# Changing a nanobody against the ALOXE3 PLAT domain

The target was the PLAT domain of human hydroperoxide isomerase ALOXE3.

Target sequence: AVYRLCVTTGPYLRAGTLDNISVTLVGTCGESPKQRLDRMGRDFAPGSVQKYKVRCTAELGELLLLRVHKERYAFFRKDSWYCSRICVTEPDGSVSHFPCYQWIEGYCTVELRPGTAR

Starting nanobody, numbered sequentially like the target: EVQVVESGGGLVQPGGSLRLSCAASGFSFSDHYTIIAWYRQAPGNQHERVAIIDNEGGTDYRDSVKGRFTISRDNAKNTGYLQMNSLKSEDTAVYYCATIVYDDDNEYLKNWYWGQGTQVTVSS

Predicted structure:
Amino acid sequence: AVYRLCVTTGPYLRAGTLDNISVTLVGTCGESPKQRLDRMGRDFAPGSVQKYKVRCTAELGELLLLRVHKERYAFFRKDSWYCSRICVTEPDGSVSHFPCYQWIEGYCTVELRPGTAR
Amino acid sequence: EVQVVESGGGLVQPGGSLRLSCAASGFSFSDHYTIIAWYRQAPGNQHERVAIIDNEGGTDYRDSVKGRFTISRDNAKNTGYLQMNSLKSEDTAVYYCATIVYDDDNEYLKNWYWGQGTQVTVSS
Repeated sequence: AVYRLCVTTGPYLRAGTLDNISVTLVGTCGESPKQRLDRMGRDFAPGSVQKYKVRCTAELGELLLLRVHKERYAFFRKDSWYCSRICVTEPDGSVSHFPCYQWIEGYCTVELRPGTAR
Repeated sequence: EVQVVESGGGLVQPGGSLRLSCAASGFSFSDHYTIIAWYRQAPGNQHERVAIIDNEGGTDYRDSVKGRFTISRDNAKNTGYLQMNSLKSEDTAVYYCATIVYDDDNEYLKNWYWGQGTQVTVSS
């Protein structure tokens, strides 16, 4: 099963991150692998909207949480990231929205809950 | 006011070489922790990061350019460079320099400054 993510970084000059960003999708029927979000592009640059895939061996059921992991990228200094939101398109085409609208500072893991609207 | 200006693009035949420059003004590389990155965008494609160099000279490259491209920096001249050798038609793109400048007061905050781009065309 393939889950499609659309990650929006805030439009502020300082919003971007060079840290490694990974996600884990948590559903009623299981969790996805921890998937590094890296297209070797402008990943998480200020104002960016980037798309990624998370491949699972089975469908996860109803999505409960989206776990966002912010970790060290090689020799670069840690930083802060303003994540606006993450949208997930499920294998059946339905879309789950995970609002964030917060600074994610340093190395940490943040759990996002589904929103009721865009 | 911080400005970033790319230069050195042009038309070159396959197998040729170009050296891109990324001149920064409005701050000094010597006074601030600064990361320089080169990105490129071909028509119809998303931006891709080509090479990145940290303040101490550590580098990382896109797999498709390893061994052909070399990123470097000259802090005294406030300038970054991308030496591109063995150019291929697939390297044709607008090349952008990003200068990422860490804040003096909060080391986790940084500003991203972009140039307007320089065209590289590899054509026989």

All structures and binding outcomes were computed predictions, not measurements.

## 1. L109I and K110Y

In the binder's CDR3, L109 touched target R14, while K110 salt-bridged target D79 and hydrogen-bonded the G16 and S80 backbones. Against the starting design, the first incumbent, these changes were predicted to leave binding about the same. The mutant could not be placed reliably, so its contacts were unknown.

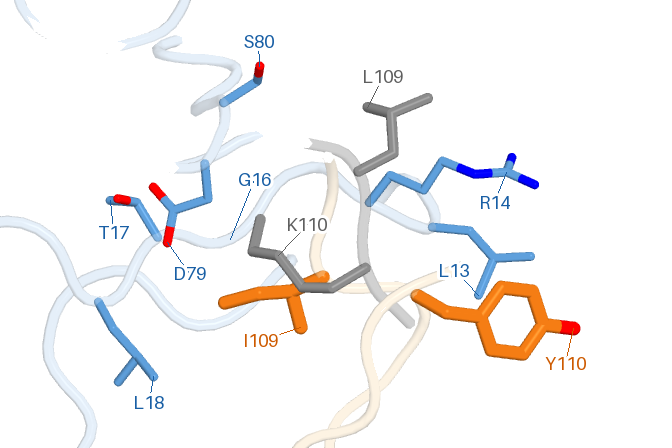
K110Y and L109I near target R14, D79 and S80, with old side chains gray, new ones orange and target residues blue. Throughout, dashed lines are the polar contacts of just the one model drawn; the text counts only contacts that most of the models share.

## 2. E107P and N111S

Binder E107 grazed target K78, and binder N111 touched target L13 and hydrogen-bonded R14. The pair was expected to leave the complex essentially unchanged, and the incumbent stayed. Proline remained peripheral and serine kept asparagine's contacts, suggesting that a smaller polar residue sufficed.

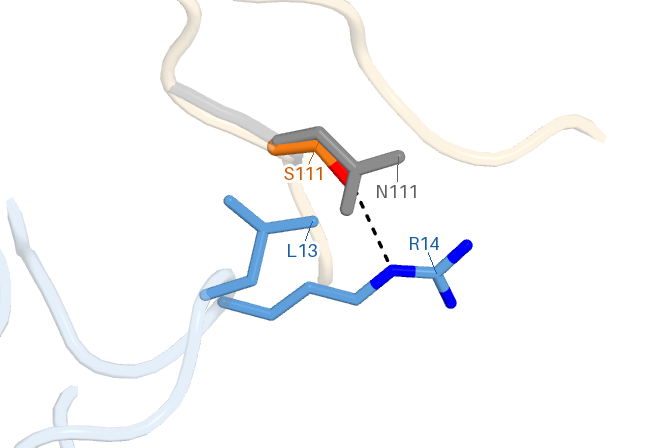
N111S beside target L13 and R14.

## 3. Y102W and L109I

Binder Y102 lay against target R77 and hydrogen-bonded its backbone; binder L109 met target R14. The changes seemed to hurt predicted binding and were dropped. No dependable pose emerged to explain why.

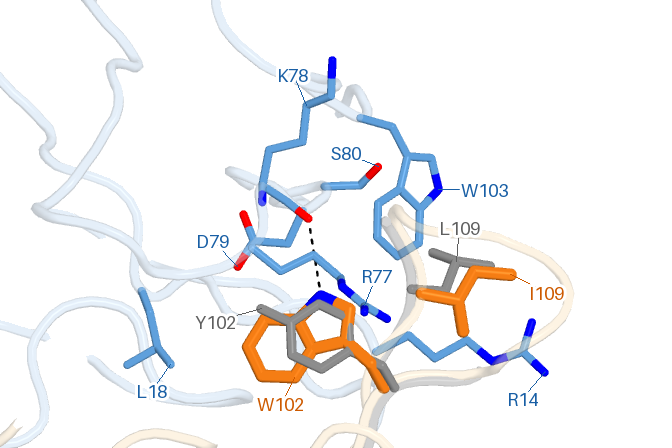
Y102W and L109I near target R14, R77 and W103.

## 4. D54Y and N111S

D54, in the binder's CDR2, rested against target F75 and F76, while binder N111 met target L13 and R14. Against the incumbent, this mutant was predicted to be a poorer binder and was discarded. Its placement was uncertain, so crowding by tyrosine was only a guess.

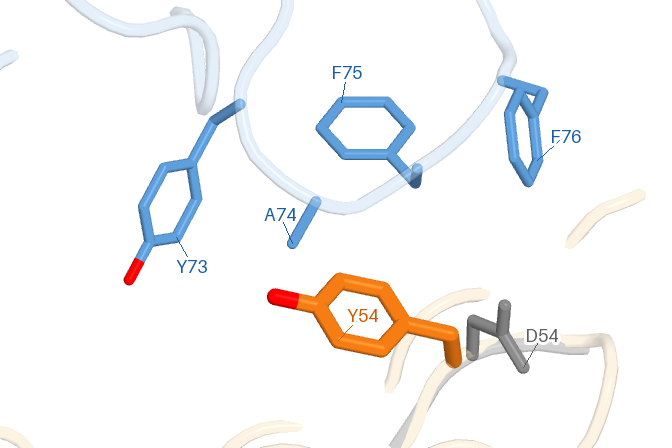
D54Y beside target Y73, F75 and F76.

## 5. L109M and N111S

Binder L109 and N111 both engaged target R14, and N111 also touched target L13. The changes were expected to strengthen the complex greatly, and the mutant became the incumbent. Serine preserved the old contacts, while methionine also reached target W103. A longer, flexible, nonpolar chain may have suited that aromatic ring, although neither change was tested alone.

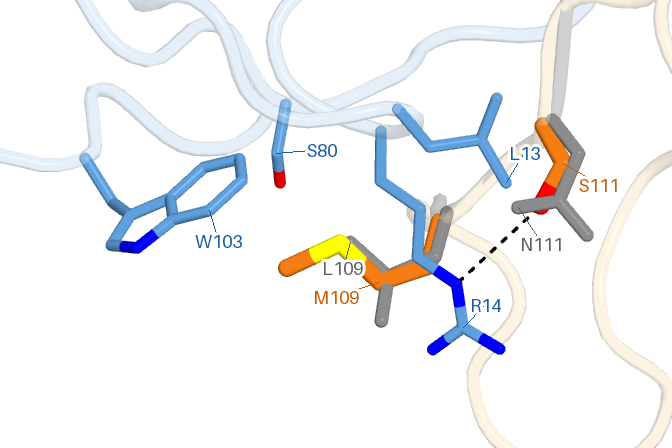
L109M and N111S with target L13, R14, S80 and W103.

## 6. S111Y and W112S

Binder S111 contacted target L13 and R14, and binder W112 covered target G16, L18, A45 and P46. The pair seemed to hurt modelled binding severely and was rejected. No reliable pose was found, but removing a broad ring from a largely nonpolar patch was a plausible cause.

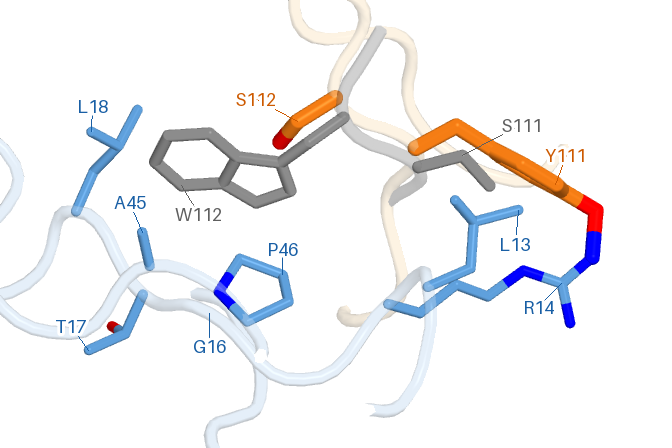
W112S and S111Y near target L13, L18, A45 and P46.

## 7. D60Y and Y102K

Binder D60 hydrogen-bonded target Y73, and binder Y102 engaged target R77. The mutant was predicted to bind about as well as the incumbent, which stayed. Tyrosine met target A74 and F76, and lysine bonded to the target's K78 backbone. Hydrogen bonds lost to target R39 and Y73 may have offset these gains.

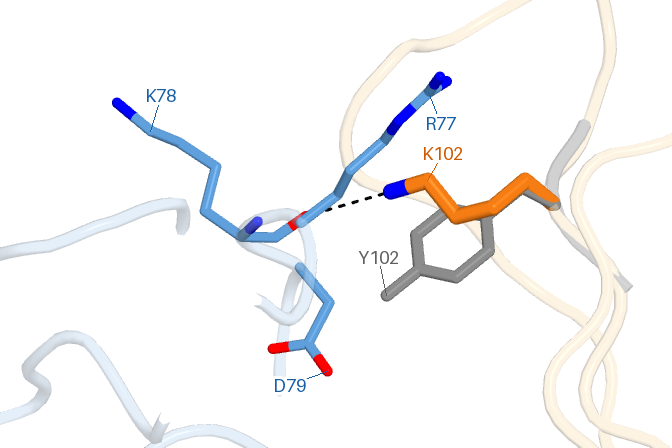
Y102K beside target R77, K78 and D79.

## 8. G58F and Y102Q

Binder G58 only brushed target F75 and F76, while binder Y102 held target R77 and its backbone. A much stronger complex was expected, and both changes were carried forward. Phenylalanine settled against target F75 and glutamine hydrogen-bonded R77, although binder K110 lost its salt bridge. Added aromatic packing, a better polar fit or both could have explained the gain.

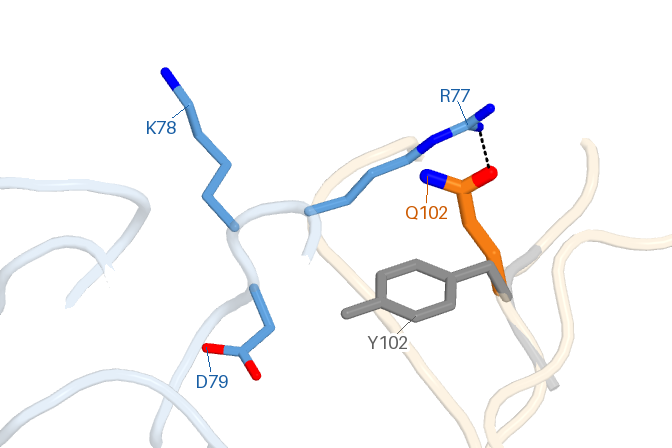
Y102Q beside target R77, K78 and D79.

## 9. D60I and Y108T

Binder D60 bonded to target Y73. Binder Y108 touched target K78, D79 and E105 and paired backbones with S80. The changes seemed not to matter for predicted binding and were not kept. Isoleucine met target Y73, F75 and F76, and threonine added a hydrogen bond to S80, but lost bonds to R77 and Y73 perhaps cancelled the benefit.

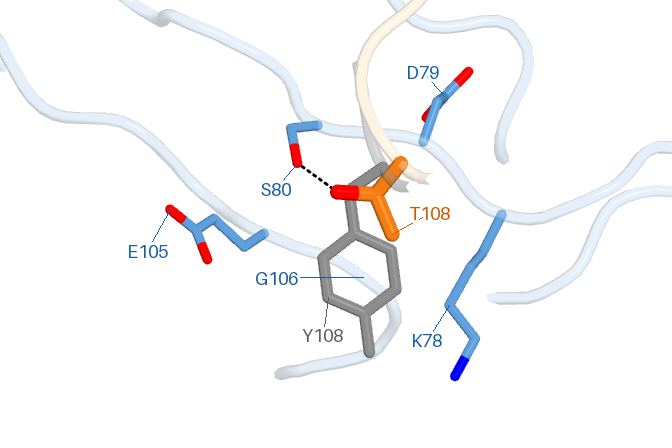
Y108T near target K78, D79, S80 and E105.

## 10. H32S, D54N and Y108T

Binder H32, in CDR1, had no lasting target contact. Binder D54 touched target F76, and binder Y108 lay along target K78 to S80. Predicted binding roughly matched the incumbent's, so nothing was adopted. Asparagine bonded to the target's A74 backbone and threonine to S80, while binder I35 lost target F76, possibly an even trade.

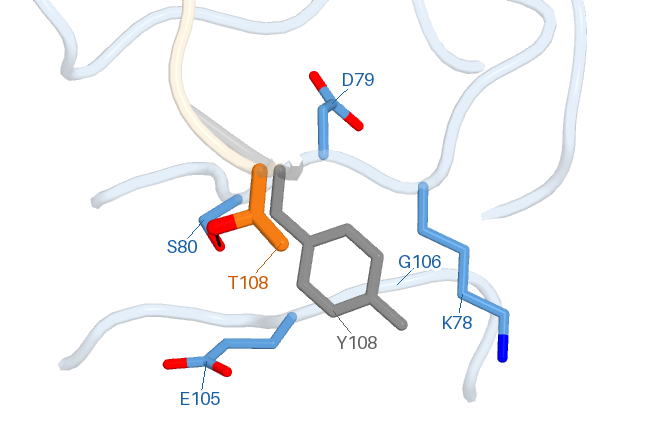
Y108T with target D79, S80 and E105.

## 11. D60V, Q102W and Y113V

Binder D60 and Q102 hydrogen-bonded target Y73 and R77 respectively, and binder Y113 touched target L13. The changes were expected to weaken the complex sharply and were discarded. Tryptophan contacted target R77 and K78, but the valines made little or no contact. Binder I35, I52 and I100 all left target L18, suggesting a disrupted hydrophobic cluster.

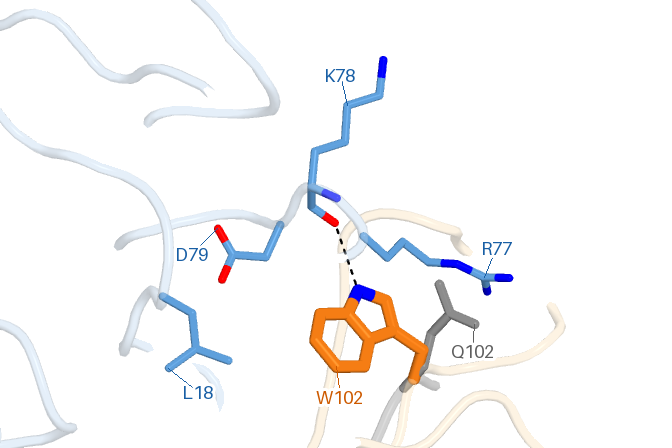
Q102W near target L18, R77 and K78.

## 12. D54N, D60I and Y108T

Binder D54 touched target F76, binder D60 bonded to target Y73, and binder Y108 paired backbones with target S80. The combination seemed to help predicted binding and became the incumbent. Asparagine bonded to the target's F75 backbone, isoleucine nestled against Y73 and F76, and threonine added its S80 bond. Uncharged residues plausibly suited the target's aromatic loop. Only D54N separated this from mutant 9, yet it brought no gain in mutant 10, so its value apparently depended on context.

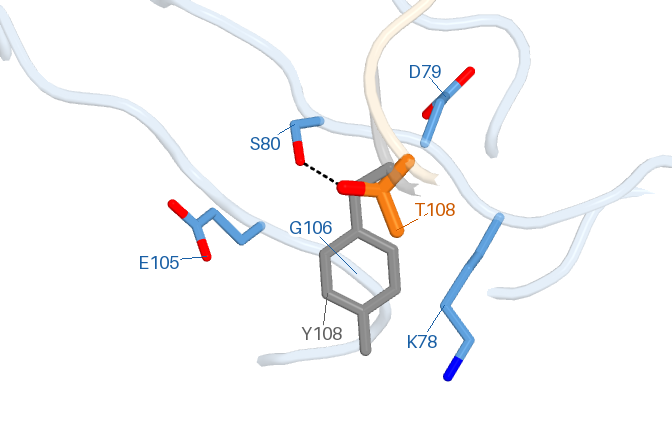
Y108T alongside target K78, D79 and S80.

## 13. I60W, T108Y and K110L

Binder I60 touched target Y73 and F76, while binder T108 and K110 hydrogen-bonded target S80 and the K78 backbone respectively. The mutant was predicted to be a far poorer binder, and the incumbent stayed. Tryptophan met target M40 instead, tyrosine kept the backbone pairing, and leucine touched D79 without lysine's bond. Excess bulk at binder position 60 or lost polarity at 110 may have been responsible.

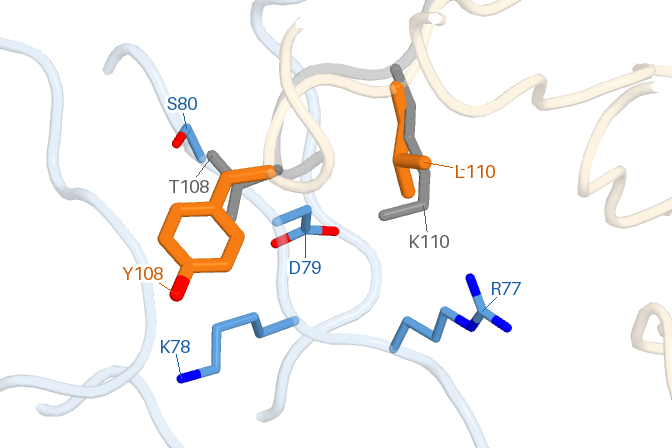
T108Y and K110L near target K78, D79 and S80.

## 14. N54D, F58R and T108Y

Binder N54 and F58 engaged target F75, and binder T108 bonded to target S80. The complex was expected to remain about as strong, and the incumbent was retained. Aspartate and arginine both touched target F75, and tyrosine kept the S80 backbone pairing. Preserving those contacts perhaps mattered more than side-chain identity.

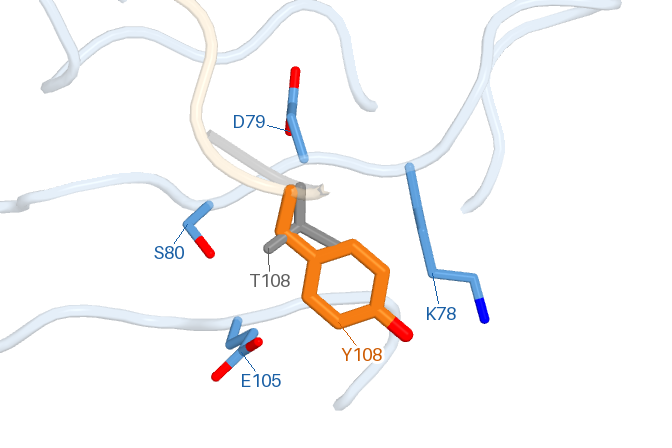
T108Y beside target K78, D79, S80 and E105.

## 15. I52M, I60M and W112F

Binder I52 touched target L18 and F76, and binder I60 touched target Y73 and F76. Binder W112 covered the patch around target L18 and paired backbones with L13. The changes seemed to hurt computed binding badly and were dropped. The pose was unreliable, but since every replacement was hydrophobic, shape probably mattered too.

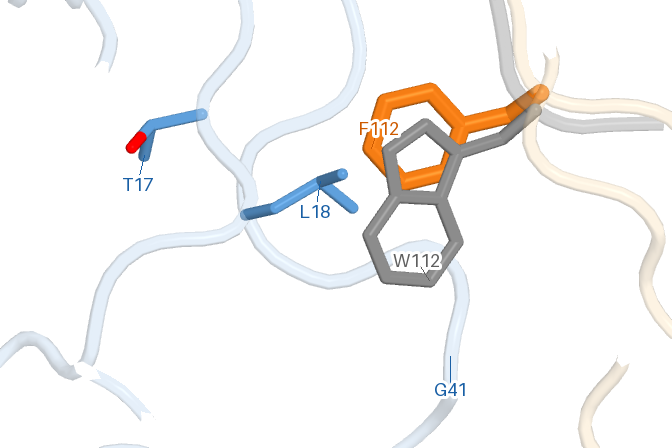
W112F near target T17, L18 and G41, with the old binder laid onto the new pose.

## 16. I35L, I52W and M109K

Binder I35 and I52 shared target L18 and F76, while binder M109 touched target R14, S80 and W103. Against the incumbent, the mutant was predicted to bind far worse and was rejected. The new residues kept those partners, and lysine even salt-bridged target E105, so their contacts did not explain the loss. Hydrogen bonds lost to target Y73 and F75 hinted at a shifted fit.

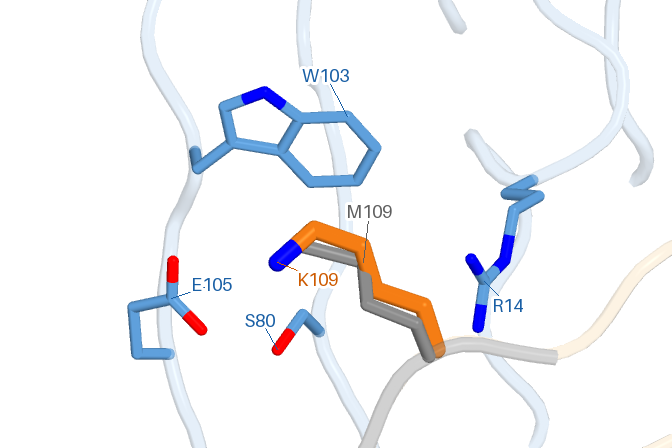
M109K among target R14, S80, W103 and E105.

## 17. Y33E, I100F and M109Q

Binder Y33 leaned on target R77, binder I100 on target L18, and binder M109 on target R14, S80 and W103. The changes were expected to weaken the complex greatly and were not kept. Without a trustworthy pose, the cause remained open.

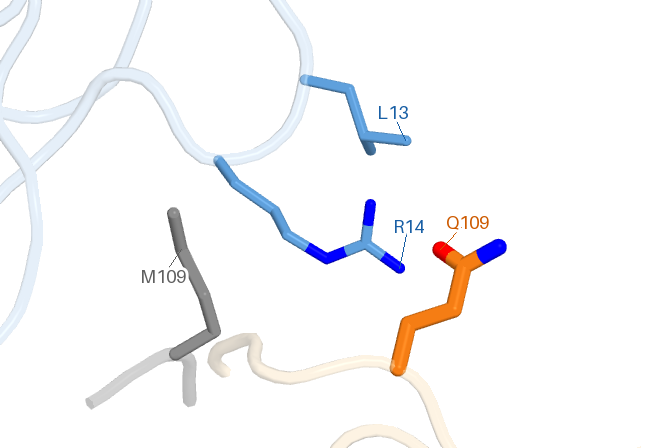
M109Q near target L13 and R14, with the old binder superimposed on the new pose.

## 18. D103Q, K110Q and W112M

Binder D103 salt-bridged target R14, binder K110 bonded to the target's K78 backbone, and binder W112 covered target L18 and its neighbours. The changes seemed very harmful to predicted binding, so the incumbent stayed. Placement was uncertain, but losing the charges, the ring or both could have contributed.

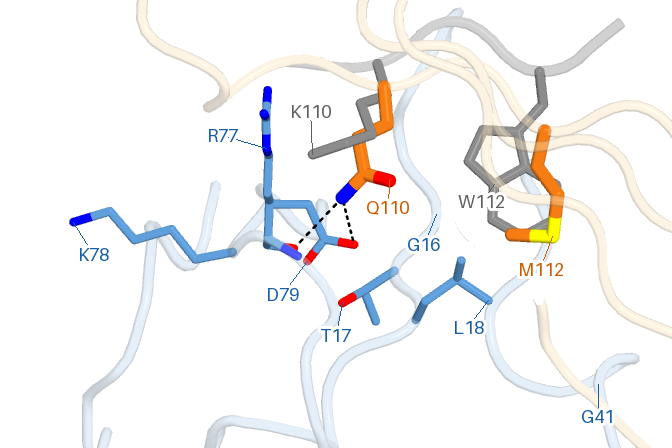
W112M and K110Q near target G16, L18, K78 and D79.

## 19. F58R and M109R

Binder F58 touched target F75, and binder M109 touched target R14, S80 and W103. The mutant was predicted to bind much like the incumbent and did not replace it. The arginines kept those contacts, and binder R109 salt-bridged target E105 while binder E56 lost its bridge to target R77. Arginine's long chain may have supplied similar packing.

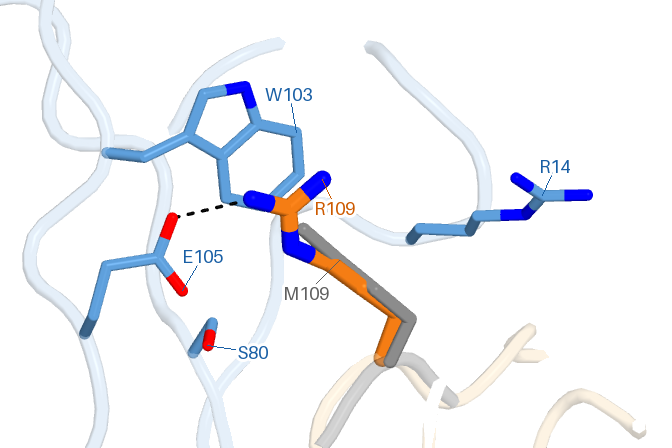
M109R among target R14, S80, W103 and E105.

## The resulting design and its lessons

The best design was mutant 12, predicted to bind far better than the start, with a confidently modelled interface. It carried D54N, G58F, D60I, Y102Q, Y108T, L109M and N111S.

Final sequence: EVQVVESGGGLVQPGGSLRLSCAASGFSFSDHYTIIAWYRQAPGNQHERVAIINNEGFTIYRDSVKGRFTISRDNAKNTGYLQMNSLKSEDTAVYYCATIVQDDDNETMKSWYWGQGTQVTVSS

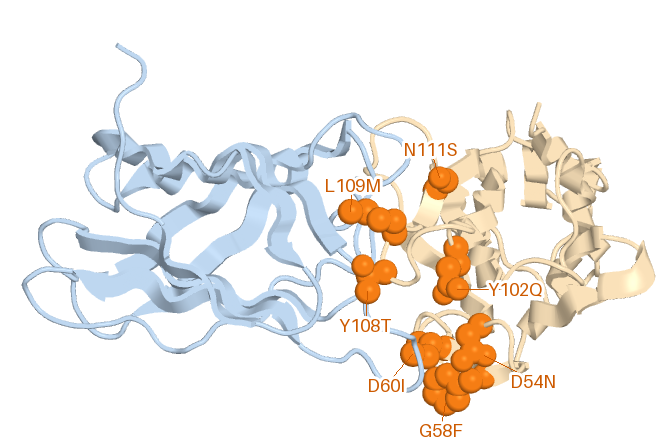
The whole final complex, with the target pale blue, the binder pale orange and side chains that differ from the start as orange spheres.

Because changes came in groups, preferences at single positions were inferences. The predictions favored a closely fitted hydrophobic centre, with binder I35, I52, I100 and W112 around target L18. Against the target's Y73 to F76 loop, they favored binder N54 together with I60, and a sizeable residue such as phenylalanine or arginine at 58. Binder framework residues Y39, Q46, H47, R49, R62 and W114 held target R39 to R42 and were never varied.

In CDR3, the predictions favored glutamine at 102, aspartate at 103 facing target R14, a long methionine or arginine at 109, lysine at 110 and a small polar residue at 111. Position 108 paired backbones with target S80 as either threonine or tyrosine. The predictions argued against replacing binder W112 or introducing tryptophan at 52, 60 or 102, since every mutant that did so fared worse.